# A nanobody against a Gemella immunoglobulin-like domain

The target is an immunoglobulin-like domain-containing protein from Gemella, and the sequence shown may be just one domain of it.

Target sequence: MERRLERTFYFIIPENATIKVGEDLDLGKDGIIARKAGHSYLDDLIIEGEVDNTKPGTYELVYKVTIDNKEHKRKRLITVVDENV

The site consists mainly of two stretches of the target, roughly residues 23–32 and 42–53, where acidic side chains lie among nonpolar ones. The binder is a 125-residue nanobody.

Starting design: QVQLQESGGGLVQAGGSLRLSCAASGRTISNYDVGWFRQAPGKEREFVAAITASGGTTKYVDSVKGRFTISRDNSKNTVYLEMNSLKPEDTAVYYCGARRQRVSHNFDEENMDYWGQGTQVTVSS

Co-folded model of the target and the binder:
């Protein structure tokens, strides 16, 4: 079975985001694609890291899927800003 | 959708222990924050404990700190509440609630998207 050129791996996560102090954000939906060889791996997605939305700063999240014992990672930054900036 | 089912409730003497399970079906629980809540007769449902989807943060109501432990096992699609040193005032129906992972660590019951049916815990004196 030839899979190298005919099977594409897609792992796409949402862009970095900026939220105001106290603002919420759904991390595990819209804009996420995790596919290999026509199979979706969204149910296997793990998001590491957390954001403290009460403190201004930049927070790192790592979106991960493990496919065929290989871990695939994408970094996402969430910036929390004070609305008075 | 996510369906939740609690188990592990029962009758136990004060000072005893129980472990509650919140088993999920329909979807993996790995992307959900999960909370335990309880409701005694004639009272409003109250928050007991929660664990984030990542497992990086746990939160407890003060009255159960040091006695209860929340944990998750994503390979079994289940969240647990280990209850030790049980007191008669812990008597209630215990519910698990789940919500899709998000930034806020506000686990109020109004922020939960899915609920189990509840399991009775009765602590005799």
């Amino acid at each position: 079975m030839e899979r190298r050129l005919e099977r594409t791996f897609y792992f796409i996560i949402p862009e970095n985001a900026t939220i105001k102090v106290g603002e919420d954000l759904d991390l595990g939906k819209d804009g996420i694609i995790a596919r290999k060889a026509g199979h979706s791996y969204l149910d296997d997605l793990i998001i590491e890291g957390e954001v403290d939305n009460t403190k201004p700063g930049t927070y790192e999240l790592v979106y991960k899927v493990t496919i065929d014992n290989k871990e695939h990672k994408r970094k996402r930054l969430i910036t929390v800003v004070d609305e008075n900036v | 959708q996510v369906q939740l089912q609690e188990s592990g409730g029962g009758l136990v003497q004060a000072g005893g222990s129980l472990r509650l399970s919140c088993a999920a079906s329909g979807r993996t629980i790995s992307n959900y924050d999960v909370g335990w809540f309880r409701q005694a007769p004639g009272k409003e449902r109250e928050f007991v404990a929660a664990i984030t989807a990542s497992g990086g943060t746990t939160k407890y109501v003060d009255s159960v700190k040091g006695r209860f432990t929340i944990s998750r096992d994503n390979s079994k699609n289940t969240v647990y509440l280990e209850m030790n040193s049980l007191k008669p005032e812990d008597t209630a129906v215990y519910y698990c609630g789940a919500r899709r992972q998000r930034v806020s660590h506000n686990f109020d019951e109004e922020n939960m998207d899915y609920w189990g049916q509840g399991t009775q815990v009765t602590v005799s004196s």

Numbering runs sequentially along each chain and follows no antibody scheme. All structures and binding changes here are computed, and none is confirmed by measurement.

Initially, the binder's CDR1 touches the backbone of target L45, CDR2 hydrogen-bonds to target E50, and CDR3 runs along target residues 24–28. Each step mutates the parent sequence, meaning the best design so far, and is compared with it.

## CDR2 and CDR3 at the acidic patches

Step 1, G56D in CDR2, leaves predicted binding unchanged. The glycine only grazes target E50, and aspartate puts a like charge nearby. Binder R102 meanwhile gains a salt bridge with target D26, which may offset the repulsion. The parent keeps G56.

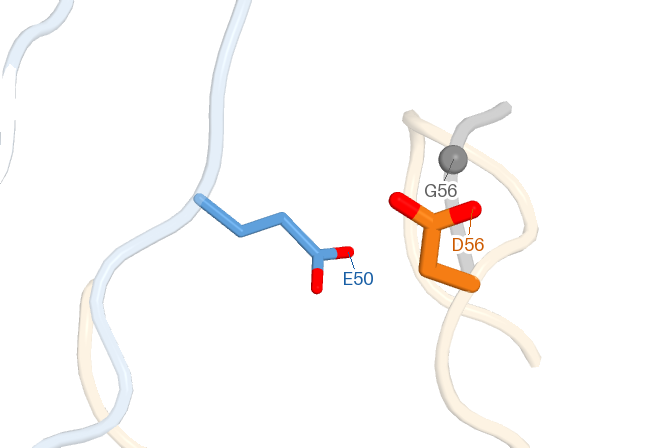
G56D beside target E50, with the old side chain in gray, the new one in orange and target residues in blue, as in all close-ups. In every panel, a dashed line is a polar contact in that particular model; some don't hold up in repeat predictions, and the text doesn't count them.

In step 2, R102Y in CDR3 is predicted to destabilize the complex. Arginine lies against target D24 and forms a salt bridge with it, whereas the tyrosine variant has no reliable modelled pose. Losing the positive charge is a likely cause, and R102 stays.

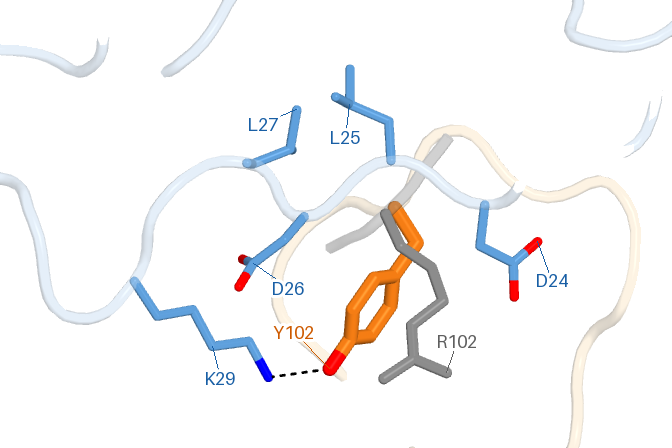
R102Y with target D24, L25, D26, L27 and K29.

Step 3 tries S104H in CDR3, which is predicted to be tolerated, without a gain. Histidine still rests on target D24 but loses the hydrogen bond made by serine's backbone. Nearby contacts are traded: binder Q101 lets go of target L27, while binder V103 gains a backbone hydrogen bond with target N53. The parent keeps serine.

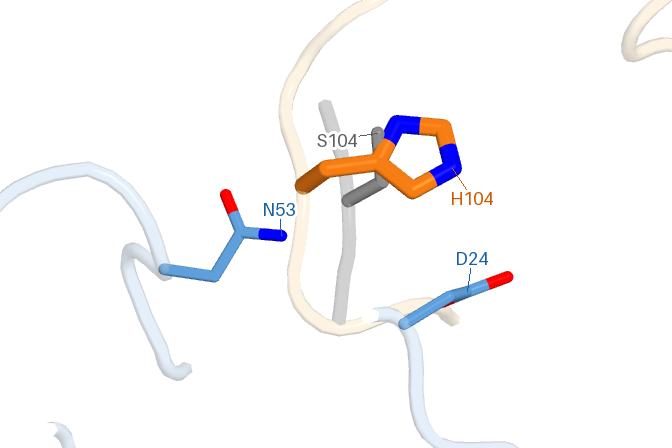
S104H with target D24 and N53.

Step 4 combines R100Q, V103H and H105S in CDR3, and predicted affinity is far lower. In the parent, R100 touches target G28, V103 nestles among target L25, L27, V51 and N53, and H105 skims target E50 and V51. The variant cannot be placed with confidence. A polar ring may suit valine's largely nonpolar surroundings poorly, but no single mutation can be blamed. All three are dropped.

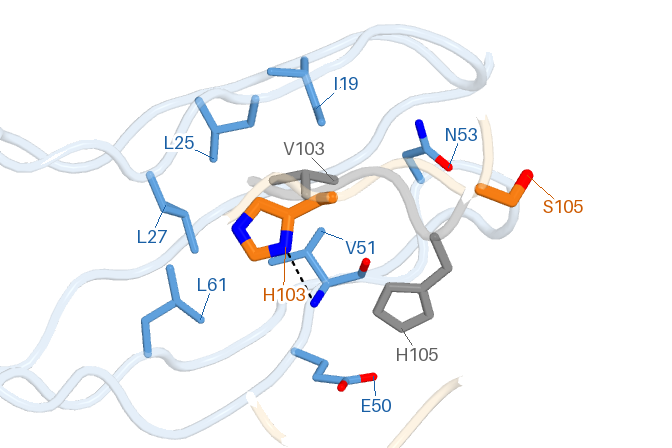
V103H and H105S with target I19, L25, L27, E50, V51 and N53.

With T52H in CDR2, step 5 comes out behind in the prediction. Threonine both hydrogen-bonds to target E50 and packs against it, while histidine hardly reaches it. Binder S54 picks up contacts with target E48 and G49, apparently too little compensation. A small hydroxyl side chain seems to fit better, so T52 remains.

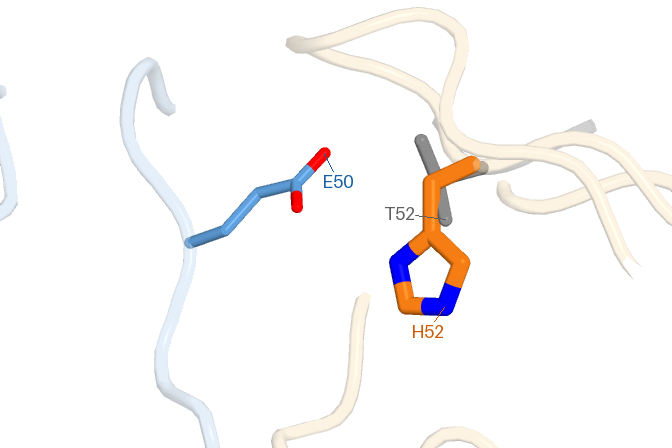
T52H beside target E50.

## Around target L27 and its neighbors

Step 6 brings S54T in CDR2 together with R100F and N111R in CDR3, and predicted binding is improved. T54 keeps serine's hydrogen bond to target E50. Where R100 met only target G28, phenylalanine spreads over target L27, G28, K29 and I47. R111 forms a salt bridge with target D24, where asparagine had no lasting contact.

Burying nonpolar surface and pairing charges could both help, although this step cannot separate their effects. The triple mutant becomes the parent sequence.

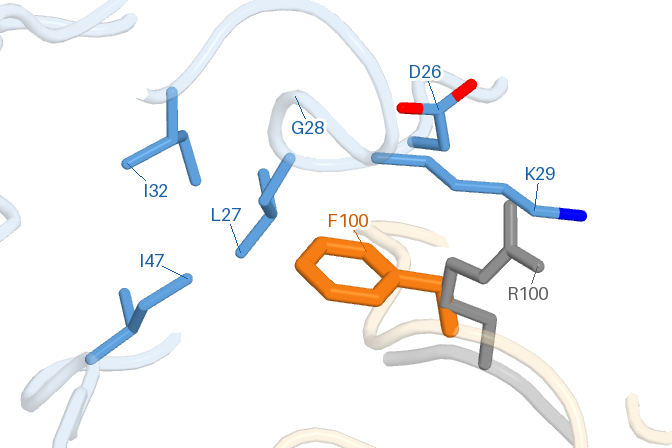
R100F with target D26, L27, G28, K29, I32 and I47.

In step 7, Q101F in CDR3 is predicted to be damaging. Like glutamine, phenylalanine pairs its backbone with that of target L27 and leans on target L27 and I47. Contacts shift elsewhere, with binder T28 leaving target D43 and binder R27 arriving, but they do not clearly explain the loss. Q101 is retained.

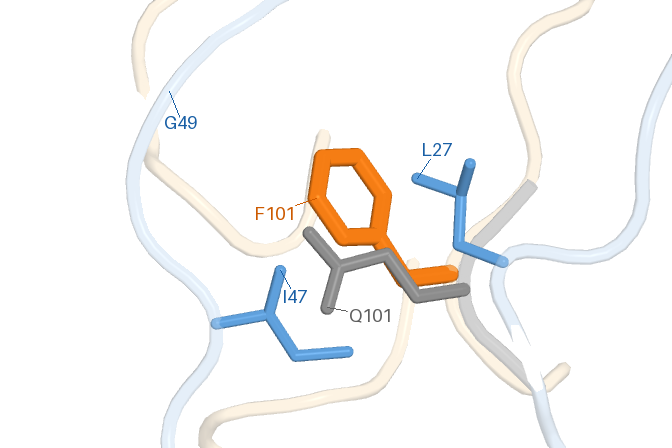
Q101F with target L27, I47 and G49.

Step 8 makes V103I in CDR3, and predicted affinity is about the same. Isoleucine preserves the backbone hydrogen bond with target L25 and the packing on target L25 and V51, while exchanging target N53 for D24 and L27. There seems to be room for a slightly larger aliphatic group, but no reward for it. Valine stays.

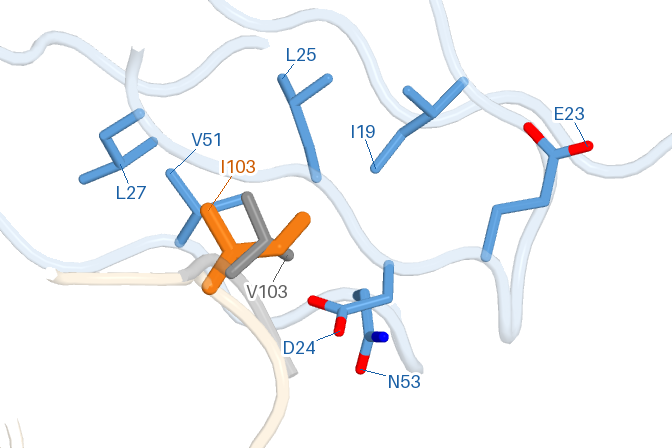
V103I with target I19, E23, D24, L25, L27, V51 and N53.

For step 9, T28I in CDR1, the prediction shows no real change. Both side chains sit against target D43, which suggests that the threonine hydroxyl matters little in this parent. The mutation is not carried forward.

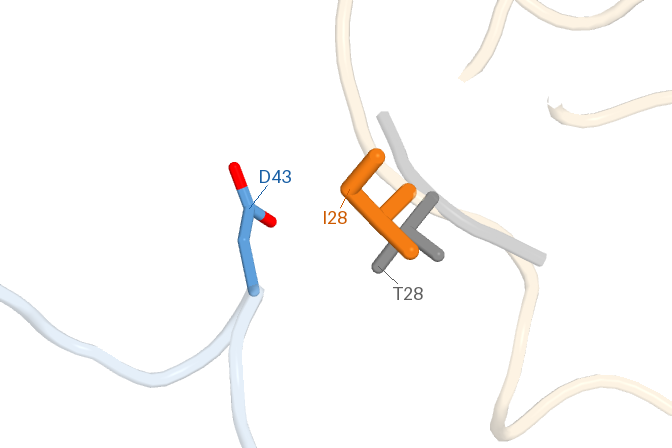
T28I beside target D43.

Step 10 changes CDR3 with V103Q, and predicted binding is sharply reduced. Valine's fit against target L25, V51 and N53 gives way to an uncertain pose. Since isoleucine is tolerated, the likely problem is a polar amide in a spot that suits branched hydrocarbon. This also fits the histidine variant of step 4. The parent keeps V103.

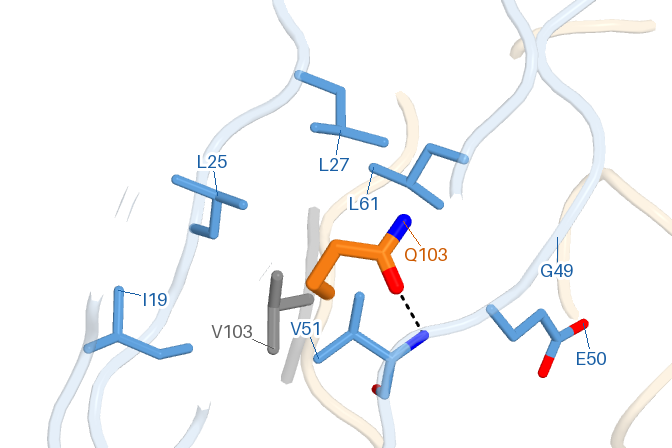
V103Q with target I19, L25, L27, G49, E50, V51 and L61.

Step 11 applies F100R, H105F and R111N in CDR3, a set predicted to destabilize the complex. Arginine replaces the ring's broad packing with a hydrogen bond to the backbone of target G28, and N111 gives up the salt bridge to target D24. F105, like histidine, stays at the fringe of target E50. The result supports the value of F100 and R111 together without isolating either, and the parent stands.

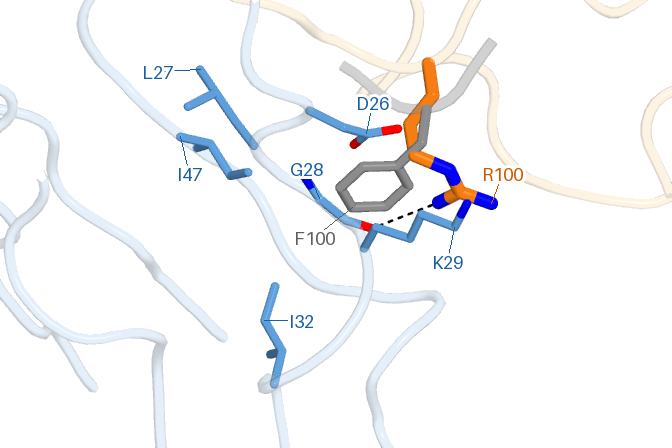
F100R with target D26, L27, G28, K29, I32 and I47.

## Across the site, from target E50 to D24 and D43

In step 12, G56R in CDR2 comes out ahead in the prediction. Arginine lies against target E50, which glycine scarcely reached, and binder T54 now packs there too. No salt bridge appears, so added contact and a general attraction to the acidic surface are plausible reasons. Charge is probably only part of it, since aspartate here carried no net predicted cost. R56 joins the parent sequence.

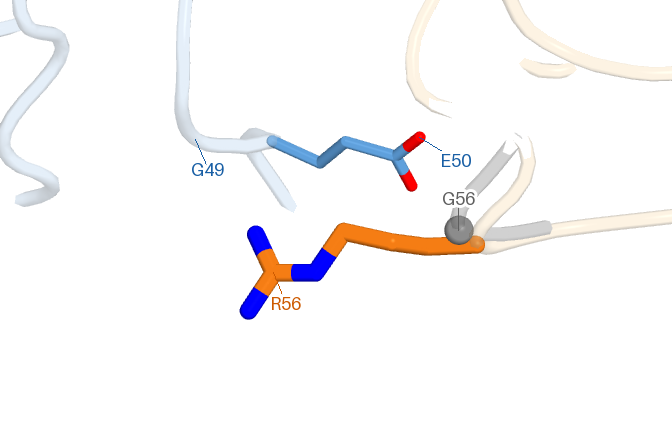
G56R with target G49 and E50.

Step 13, R27K in CDR1, is predicted to be tolerated but brings no benefit. Either positive side chain only brushes target D43. Binder F100 and R102 lose some packing, on target G28 and D24 respectively, without evident cost. The parent keeps R27.

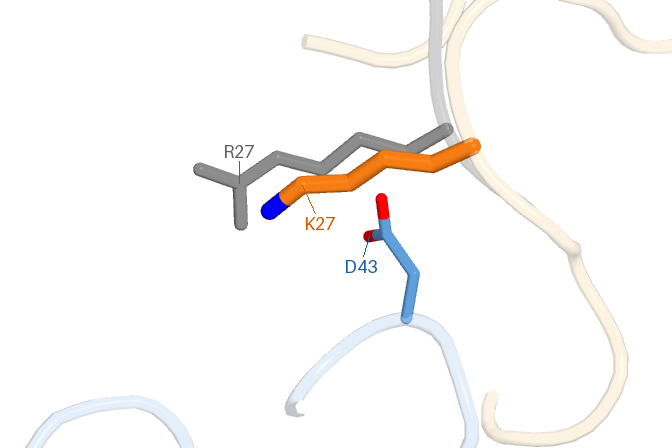
R27K beside target D43.

With S104E in CDR3 at step 14, predicted affinity is lower. Glutamate retains the packing and backbone hydrogen bond to target D24, but brings its own negative charge close to that aspartate. Because the bulky histidine was tolerated earlier, repulsion is a likelier cause than size. S104 stays.

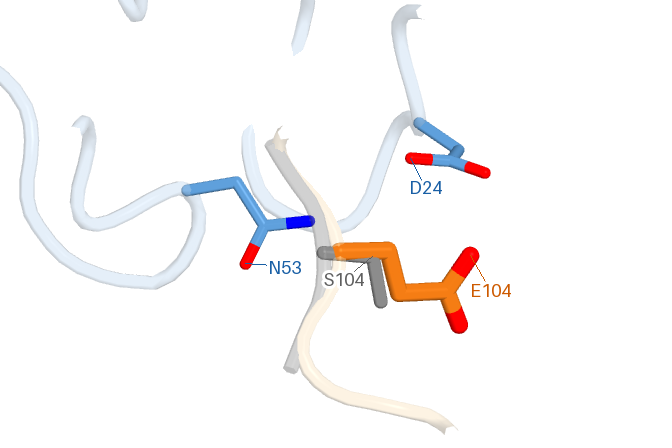
S104E with target D24 and N53.

Step 15 groups F100Y, R102D and S104A in CDR3, and the variant falls far behind in the prediction. Tyrosine still covers target G28 and K29 but loses target L27 and I47. D102 replaces arginine's salt bridges to target D24 and D26 with a like charge near D24, while A104 keeps serine's contacts. The charge reversal is a strong suspect, given step 2, though poorer ring packing may contribute. None of these is kept.

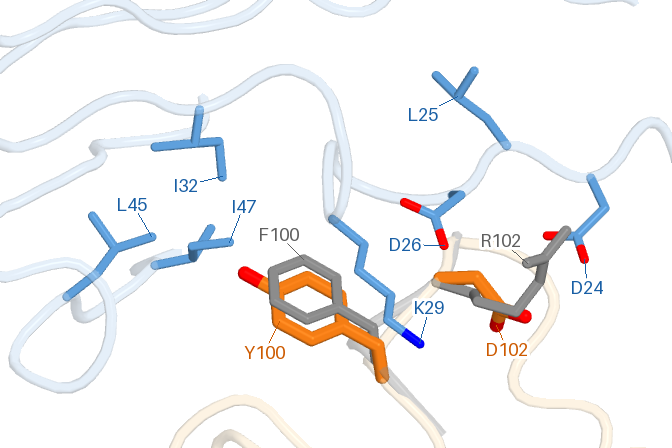
F100Y and R102D with target D24, L25, D26, K29, I32, L45 and I47.

Step 16 introduces N31T in CDR1, which is predicted to be advantageous. Asparagine touches target L45 and hydrogen-bonds to its backbone. Threonine gives up that bond but packs along target L45, I46 and I47, a nonpolar run that probably suits its methyl group. Binder T28, S30 and Q101 also gain hydrogen bonds to the target backbone at D43, L45 and I47, respectively. T31 is carried forward.

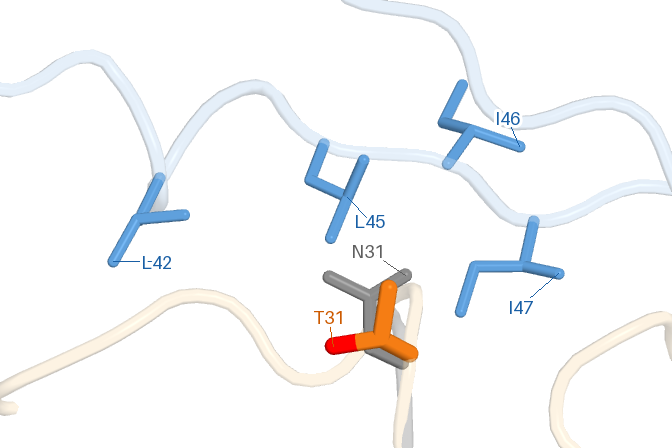
N31T with target L42, L45, I46 and I47.

## The whole interface

The best design overall carries N31T, S54T, G56R, R100F and N111R. Its predicted binding is far better than that of the start, and its interface is modelled with confidence.

Final design: QVQLQESGGGLVQAGGSLRLSCAASGRTISTYDVGWFRQAPGKEREFVAAITATGRTTKYVDSVKGRFTISRDNSKNTVYLEMNSLKPEDTAVYYCGARFQRVSHNFDEERMDYWGQGTQVTVSS

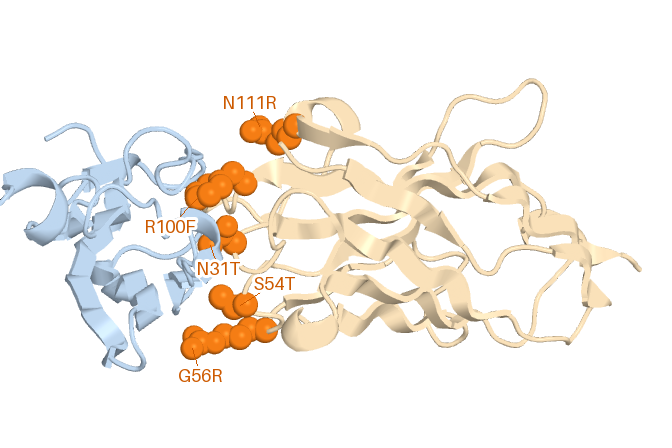
The final complex, with the target in pale blue, the binder in pale orange and side chains that differ from the start as orange spheres.

The predictions favor nonpolar contact at the center of this site. That means a branched aliphatic residue at binder 103 against target L25 and V51, and threonine at binder 31 along target L45–I47. Phenylalanine at binder 100, over target L27, K29, I32 and I47, also appears well suited, though it was never tested alone. Binder Q101 and V103 hold CDR3 to the target through backbone hydrogen bonds.

At the acidic patches, the predictions favor positive or hydroxyl-bearing partners. Binder R102 and R111 pair with target D24, while binder T52, T54, T57 and H105 hydrogen-bond to target E50. Arginine is also preferred at binder 56, although it has no firm contact in the final model. The one basic partner, target K29, pairs with binder D113.

The changes to avoid, according to the predictions, are negative charge beside target D24, loss of the arginine at binder 102, polar side chains at 103, histidine at 52 and phenylalanine at 101.